Interviewer: How does a nanobody grip a surface where acidic side chains lie among hydrophobic patches and exposed backbone? That is the problem at this site on peptide methionine sulfoxide reductase MsrA from Maricaulis maris.

The target sequence is: MSDPIWKSRIIPAEQALPGRADALSPTTSHAITGREIKADTPEGMQEIFLGLGCFWGAERLFWETDGVWHTAVGYGGGTTPNPTYQETCSGATGHAELVRVVFDPEMLSLDQVLKIFWEGHDPTQGMRQGNDRGTQYRSAIYATTPEQLVAAHDAAARYQAELDGAGLGTITTEIVKAGPFYYAEDEHQQYLARNPSGYCGIGGTGVVCPIGRHAPT

The starting binder is: QGQLVESGGGLVQPGGSLRLSCADAGDTGRYRTKAWYRQAPGKERELVARINYFGDAKYADFVKGRFTISRDNAKSTLYLQMNSLKPEDTAMYYCARRRGMMRPSDEYDYWGQGTRVTVSA

Predicted complex (target, then binder):
């Protein structure tokens, strides 16, 4: 049984579970499009990895969005290689639950993806999202290009100003360059499409995220 | 998943204007792209304009700045302002909504019944 402290603090790398060498490769096709779950990002498109609580609801938010080409759920931001869902839920991997979002910037801009992210959950809750407690539920933006990293920080600053105006808390989102992404098990991919009565506990603050304005500092 | 209902079509002289509306009361999703298509007799259906949830619009080349697509997200309503109408704009006009995520095939899953626009010489 893992130490309960790892529900509220990210486990140090030297204490994380050892994981395994072999990937837990999903074999299913995407429930919406029929694409391979591990499809590569097409030329001209972008990918970003986002944590906004339980990845079942997080994935649905993005597959329901026009301009999104592909979604998949998995784990990242921690240490344990090739983790399982159960290991991640123990808090002993350091990973967040993530959605991989592949999008066409000609149809859906990065700032629009980030607006959906900020409005889709409460990013002020630290190591939880709503009733889901644990470091795996933390808000996170793992950027795949330097431009994405800059845009994510800029959007966070704009959203923080709006949260302050509404009397809400401080953004706790981890905003860093993406590390390895580990695909989750077949049963988690497009879970709410395959299980329409399934639970989804994520929801936003009600605060609007402004897009792309240049504000003097 | 409700029914899309177009209105505002009619008979108009060349150079005239019409404003089409599409009530999309069944749109329960967020971040959906909506579009106007048209189909003239004996022709294939063609895109006129599309607009994403955020207001980014794209137009077919034949529009040439004469039409403006817009949407009211609070009312789930799509509009097409058509100015400087020509006889070749005579067609049945349909509104459509994407289901979501980009698909390998038909990208619009929900269609209205259409509203007729006739531009008589």
């Amino acid at each position: 049984m893992s130490d309960p402290i790892w529900k509220s603090r990210i486990i140090p790398a030297e204490q994380a579970l050892p994981g395994r060498a072999d990937a837990l490769s999903p074999t299913t096709s995407h429930a919406i499009t029929g694409r391979e779950i591990k499809a590569d990002t097409p030329e001209g498109m972008q990918e970003i990895f986002l944590g906004l609580g339980c990845f079942w609801g997080a994935e649905r938010l993005f597959w329901e969005t026009d301009g999104v080409w592909h979604t998949a759920v998995g784990y990242g931001g921690g240490t344990t290689p090739n983790p399982t869902y159960q290991e991640t839920c123990s808090g002993a991997t350091g990973h967040a639950e993530l959605v991989r979002v592949v999008f066409d910037p000609e149809m859906l801009s990065l700032d629009q993806v980030l607006k959906i992210f900020w409005e889709g959950h409460d990013p002020t809750q630290g190591m939880r999202q709503g009733n889901d407690r644990g470091t795996q539920y933390r808000s996170a933006i793992y950027a795949t290009t330097p431009e994405q990293l800059v845009a994510a920080h800029d959007a966070a600053a704009r959203y923080q100003a709006e949260l302050d105006g509404a009397g809400l808390g401080t953004i706790t989102t981890e905003i860093v360059k993406a590390g390895p992404f580990y695909y989750a098990e077949d049963e988690h991919q497009q879970y709410l499409a395959r299980n329409p009565s399934g639970y989804c506990g994520i929801g936003g603050t009600g605060v609007v995220c402004p897009i792309g304005r240049h504000a003097p500092t | 998943q409700g029914q899309l209902v177009e209105s505002g079509g009619g008979l108009v002289q060349p150079g005239g204007s019409l404003r089409l509306s599409c009530a999309d009361a069944g749109d329960t999703g967020r971040y959906r792209t909506k579009a106007w298509y048209r189909q003239a007799p004996g022709k294939e259906r063609e895109l006129v304009a599309r607009i994403n949830y955020f207001g980014d619009a794209k137009y077919a080349d034949f529009v040439k700045g004469r039409f403006t697509i817009s949407r009211d997200n609070a009312k789930s309503t799509l509009y097409l302002q058509m100015n400087s109408l020509k006889p070749e704009d005579t067609a049945m006009y349909y509104c459509a909504r994407r289901r979501g995520m980009m698909r390998p095939s038909d990208e619009y899953d929900y269609w209205g019944q259409g509203t007729r626009v006739t531009v008589s010489a």

Designer: Structures and outcomes alike are computed, with binding judged from models rather than measured. Numbering is sequential along each chain, without an antibody scheme.

Initially, the binder's CDR1 loop lies along target E64 to D66, while CDR2 sets F54 against target L108 and the neighbouring helix. CDR3 places M101 and M102 around target V68 and W69.

Interviewer: What comes of Y31->F and T33->V in CDR1?

Designer: The pair scores far below the start, which remains the current lead. Binder Y31 rests against target T65 and I116, and binder T33 hydrogen-bonds to target D66. Both edits remove a hydroxyl, but the variant has no reliable pose to show which matters.

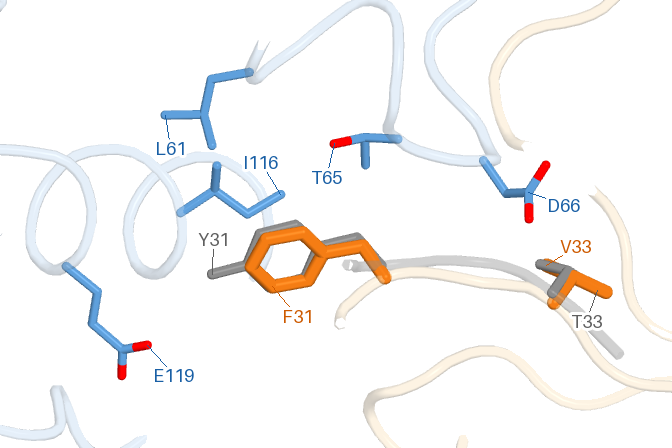
Y31->F and T33->V near target T65, D66 and I116, with old side chains gray, new ones orange and target residues blue. Throughout, dashed lines are the polar contacts of just the one model drawn; the text follows the consensus of the predictions, so the two can differ.

Interviewer: And N52->D, K58->T and G100->E?

Designer: This step is predicted to be very damaging, with no dependable pose. In the lead, N52 bonds to the backbone of target M107, while K58 and G100 skim target E106 and E64 respectively. Added negative charge plausibly suits this acidic surface poorly.

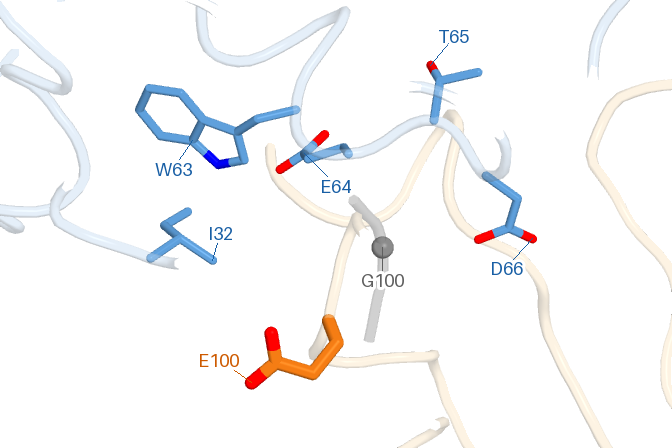
G100->E beside target W63, E64 and D66.

Interviewer: What about D56->S in CDR2 with R98->G in CDR3?

Designer: They are predicted to be strongly advantageous, and both enter the current lead. S56 keeps the hydrogen bond to target Q112, while G98 gives up most contact with target D66. Binder R30 gains a salt bridge to target E64. Smaller side chains may let the loops settle differently, though neither edit is isolated.

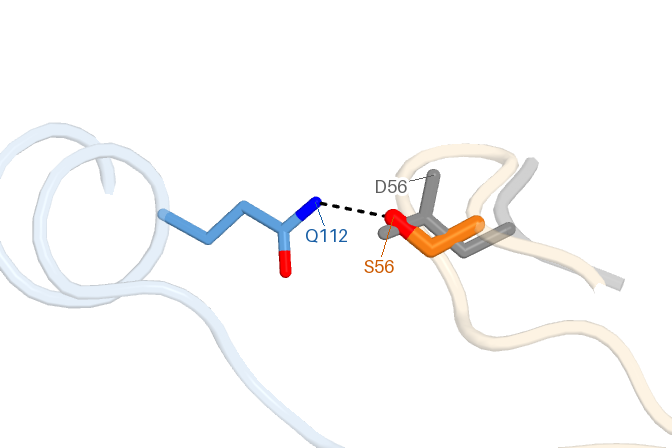
D56->S beside target Q112.

Interviewer: How do T33->R, R103->L and P104->N fare?

Designer: They score below the lead. Binder R33 forms a salt bridge with target D66, replacing a backbone hydrogen bond. L103 meets target T33, N104 has no lasting contact, and binder R32 takes over the E64 bridge from R30. The new contacts apparently fail to repay those lost.

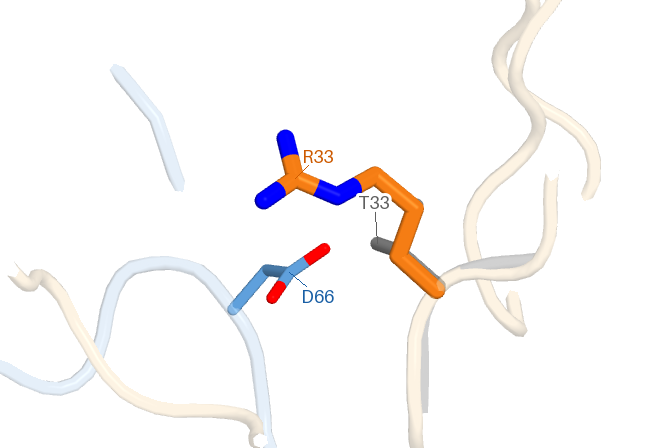
T33->R near target D66, with the old binder laid onto the new pose.

Interviewer: Suppose the edits are F54->Y and G98->A.

Designer: That scores far below the lead, and its placement is uncertain. F54 nestles among target L108, Q112, K115 and I116, where a hydroxyl may lack room or a partner. Alanine could also restrict the loop at 98.

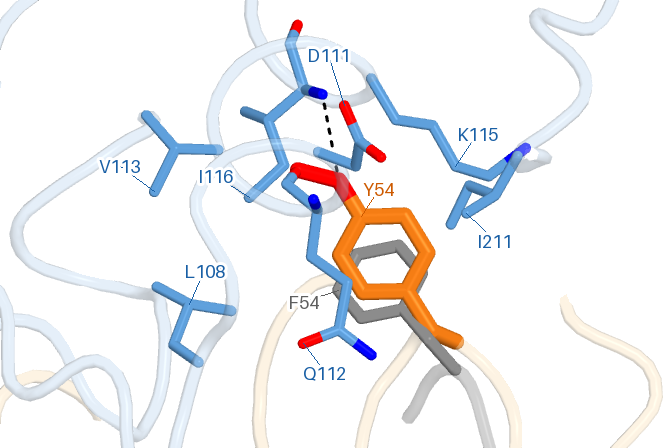
F54->Y among target L108, Q112, K115 and I116.

Interviewer: What happens with N52->S, G100->L and M101->I?

Designer: They are predicted to be highly damaging, leaving no trustworthy pose. N52 hydrogen-bonds to target M107 and Q112, which serine may be too short to reach. G100 and M101 bond through their backbones to target D66 and W63, an arrangement that branched side chains could crowd.

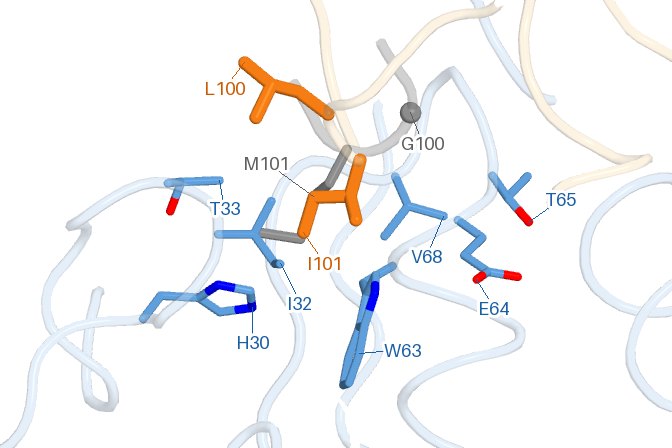
M101->I and G100->L near target W63, E64 and V68.

Interviewer: And R30->Y, G100->A and R103->T?

Designer: The variant scores below the lead. Y30 still touches target E64 but cannot form a salt bridge, and A100 loses the backbone bond to target D66. A new contact between T103 and target W69 seems insufficient compensation.

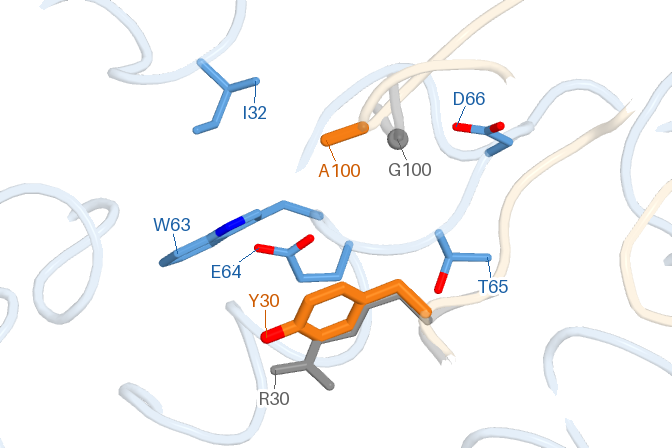
G100->A and R30->Y near target W63, E64 and D66.

Interviewer: How does F54->Y do alongside G100->V?

Designer: It scores far below the lead, with no convincing pose. The hydroxyl may disturb the ring's seat by target L108, or valine may obstruct the close approach to target D66.

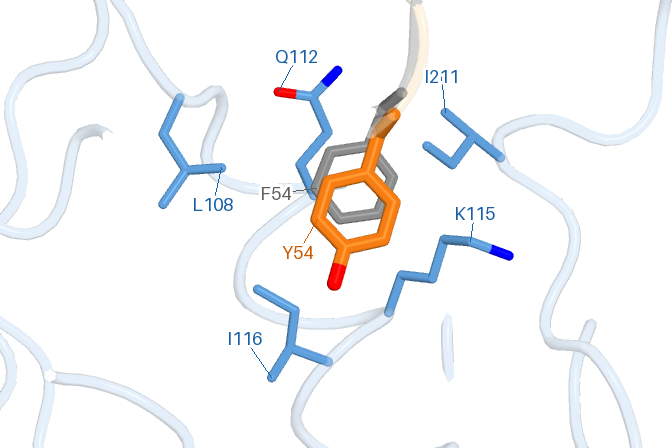
F54->Y beside target L108, I116 and I211.

Interviewer: What of R30->K, N52->T and R99->E?

Designer: Together they are predicted to be very damaging. K30 loses the bridge to target E64, T52 loses the bonds to target M107 and Q112, and binder S56 also releases Q112. E99 only brushes the target. The unravelling of CDR2's polar contacts is one plausible cause.

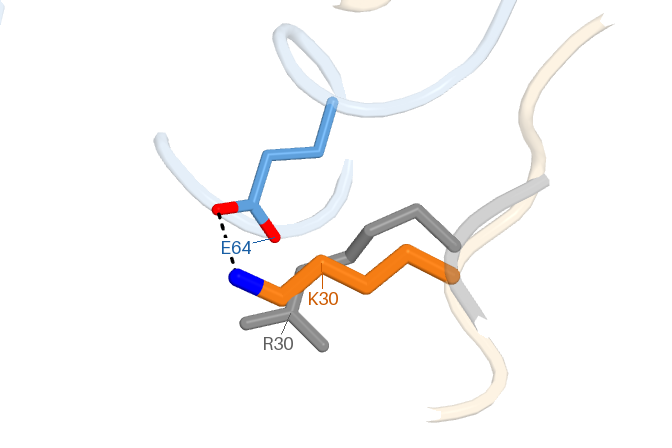
R30->K beside target E64.

Interviewer: And F54->Y paired with M102->Y?

Designer: This pair scores far below the lead and cannot be placed reliably. Flexible M102 fits against target V68, W69 and M107, where a rigid ring might not, but the edit at 54 is equally suspect.

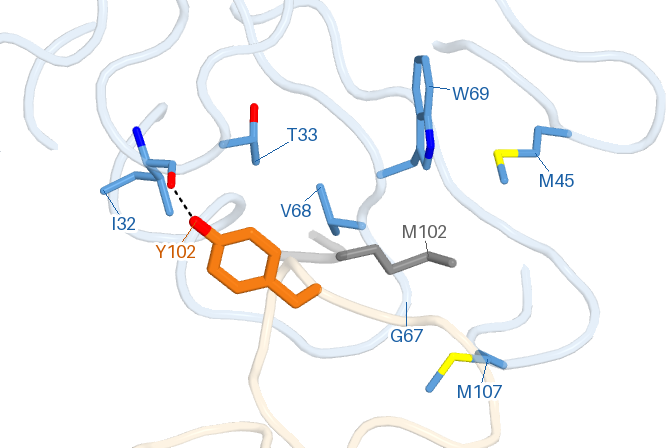
M102->Y near target V68, W69 and M107.

Interviewer: What about R30->K, S56->D and G98->R?

Designer: The step is predicted to be damaging. D56 still bonds to target Q112, and R98 forms a salt bridge with target D66, but binder T33 and G100 lose their backbone bonds to D66. K30 leaves target E64. Close backbone contact may serve better here than an added charge pair.

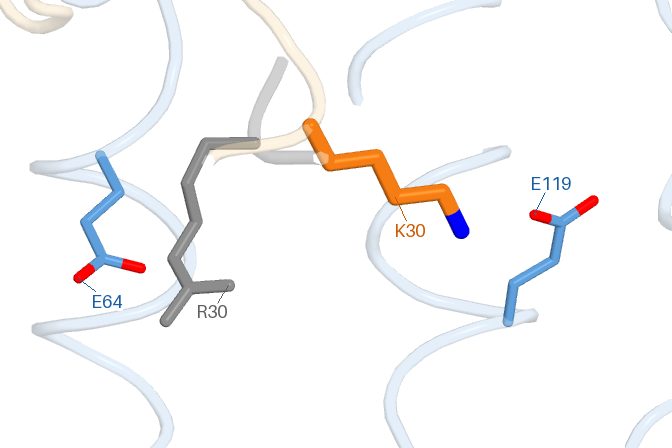
R30->K with target E64 and E119.

Interviewer: How about R30->K, R99->G and M101->A?

Designer: This scores above the current lead and replaces it. Here K30 keeps the bridge to target E64, so lysine can serve in the right context. G99, like the arginine, only grazes target D66. A101 sheds much of methionine's reach but retains the backbone bond to target W63 and contact with V68. The contacts alone don't explain the gain.

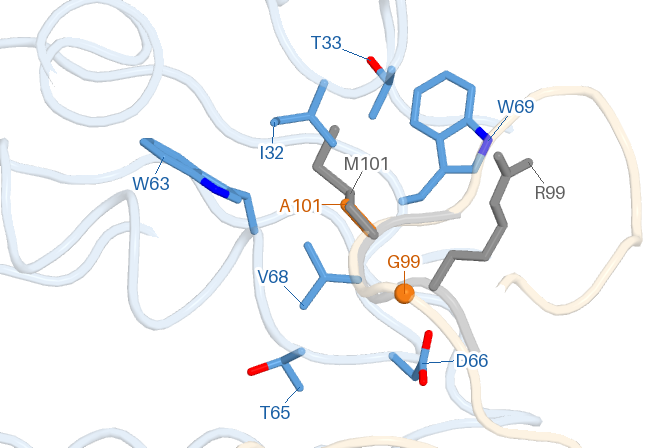
M101->A and R99->G near target W63, D66 and V68.

Interviewer: What follows from S56->E, A101->M and M102->F?

Designer: They are predicted to be severely damaging. E56 keeps the bond to target Q112, and M101 regains broad contact. However, F102 exchanges its side-chain contacts around target W69 for target T33 and R35, and K30 loses target E64. The extra CDR3 bulk may shift the binder unfavorably.

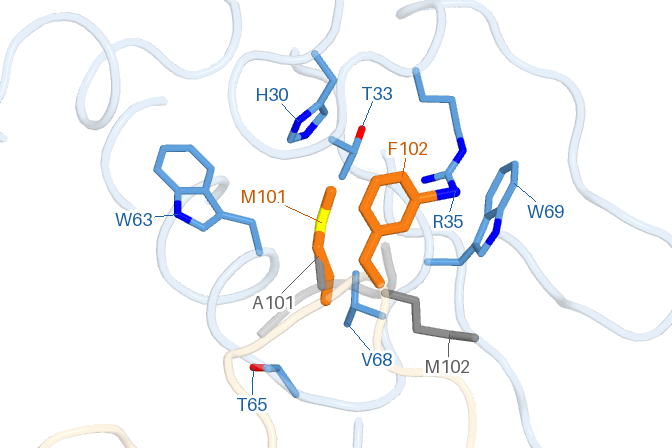
A101->M and M102->F near target R35, W63 and W69.

Interviewer: And F54->Y, G100->R and A101->D?

Designer: That combination scores far below the lead, without a credible pose. Besides altering the ring by target L108, it puts larger, charged groups where the binder backbone meets target D66 and W63. Any of these edits could be responsible.

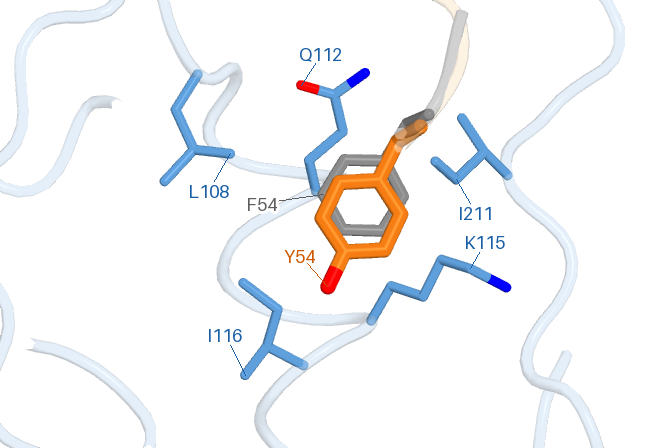
F54->Y near target L108, K115 and I116.

Interviewer: What does M102->R do alone?

Designer: It is predicted to be advantageous and joins the current lead. R102 abandons methionine's backbone bonds to target R35 and V68, along with its hydrophobic contacts, and merely skims target I32. Meanwhile binder R50 and S105 settle against target M107, and S105 hydrogen-bonds to target D104. The benefit seems indirect: arginine may favor solvent and let the loop rearrange.

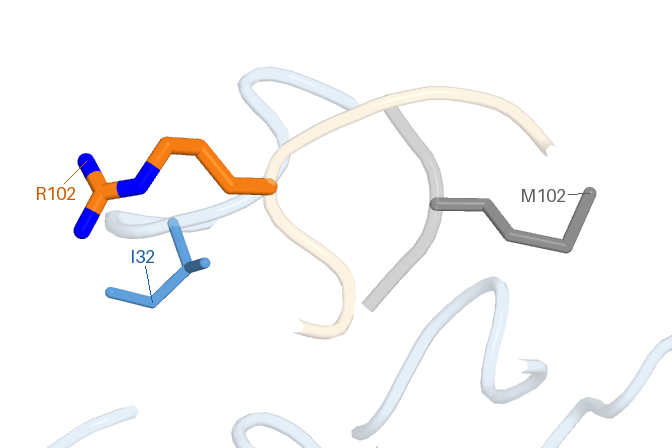
M102->R near target I32, with the old binder laid onto the new pose.

Interviewer: And F54->R with K58->E?

Designer: The result scores far below the lead, its pose unresolved. K58 has no persistent target contact, whereas F54 lies against target L108 and I116. Putting charge into that hydrophobic seat is the likelier problem, though the edits aren't separated.

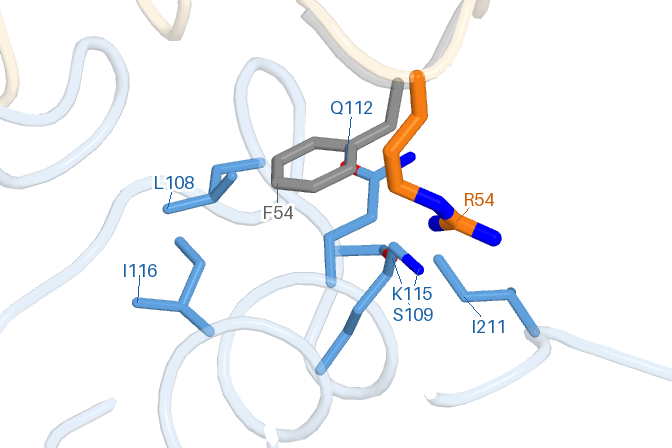
F54->R near target L108, Q112 and I116, with the variant laid onto the earlier design's pose.

Interviewer: Which design comes out best overall?

Designer: The one carrying R30->K, D56->S, R98->G, R99->G, M101->A and M102->R. It scores far above the start, with a confidently predicted interface.

Its sequence is: QGQLVESGGGLVQPGGSLRLSCADAGDTGKYRTKAWYRQAPGKERELVARINYFGSAKYADFVKGRFTISRDNAKSTLYLQMNSLKPEDTAMYYCARGGGARRPSDEYDYWGQGTRVTVSA

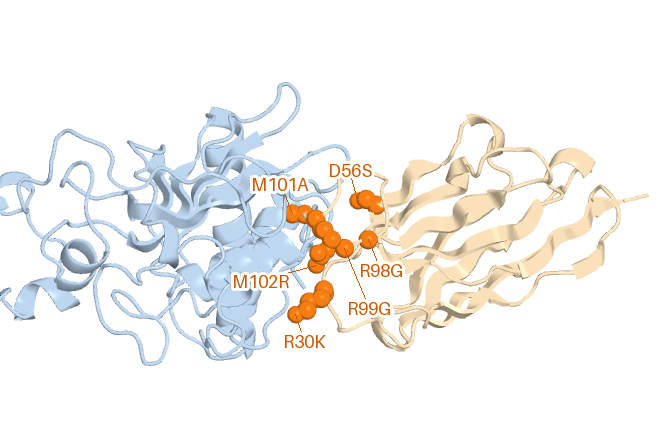
The final complex, with the target pale blue, the binder pale orange and side chains that differ from the start as orange spheres.

Interviewer: So what does this target want from a binder?

Designer: In CDR1, the predictions favor a positive residue at 30 facing target E64, with Y31 and T33 holding target D66 through backbone bonds. In CDR2, they favor phenylalanine at 54 against target L108 and I116, and the neutral, polar N52 and S56 at target Q112.

In CDR3, they favor small residues from 98 to 101, with G100 and A101 bonding through backbone to target D66 and W63. Arginine is preferred at 102, accompanied by S105 reaching target D104 and M107.

They disfavor tyrosine or arginine at 54, replacing N52 or G100, and aromatic rings at 102, although each of those warnings comes from combined edits.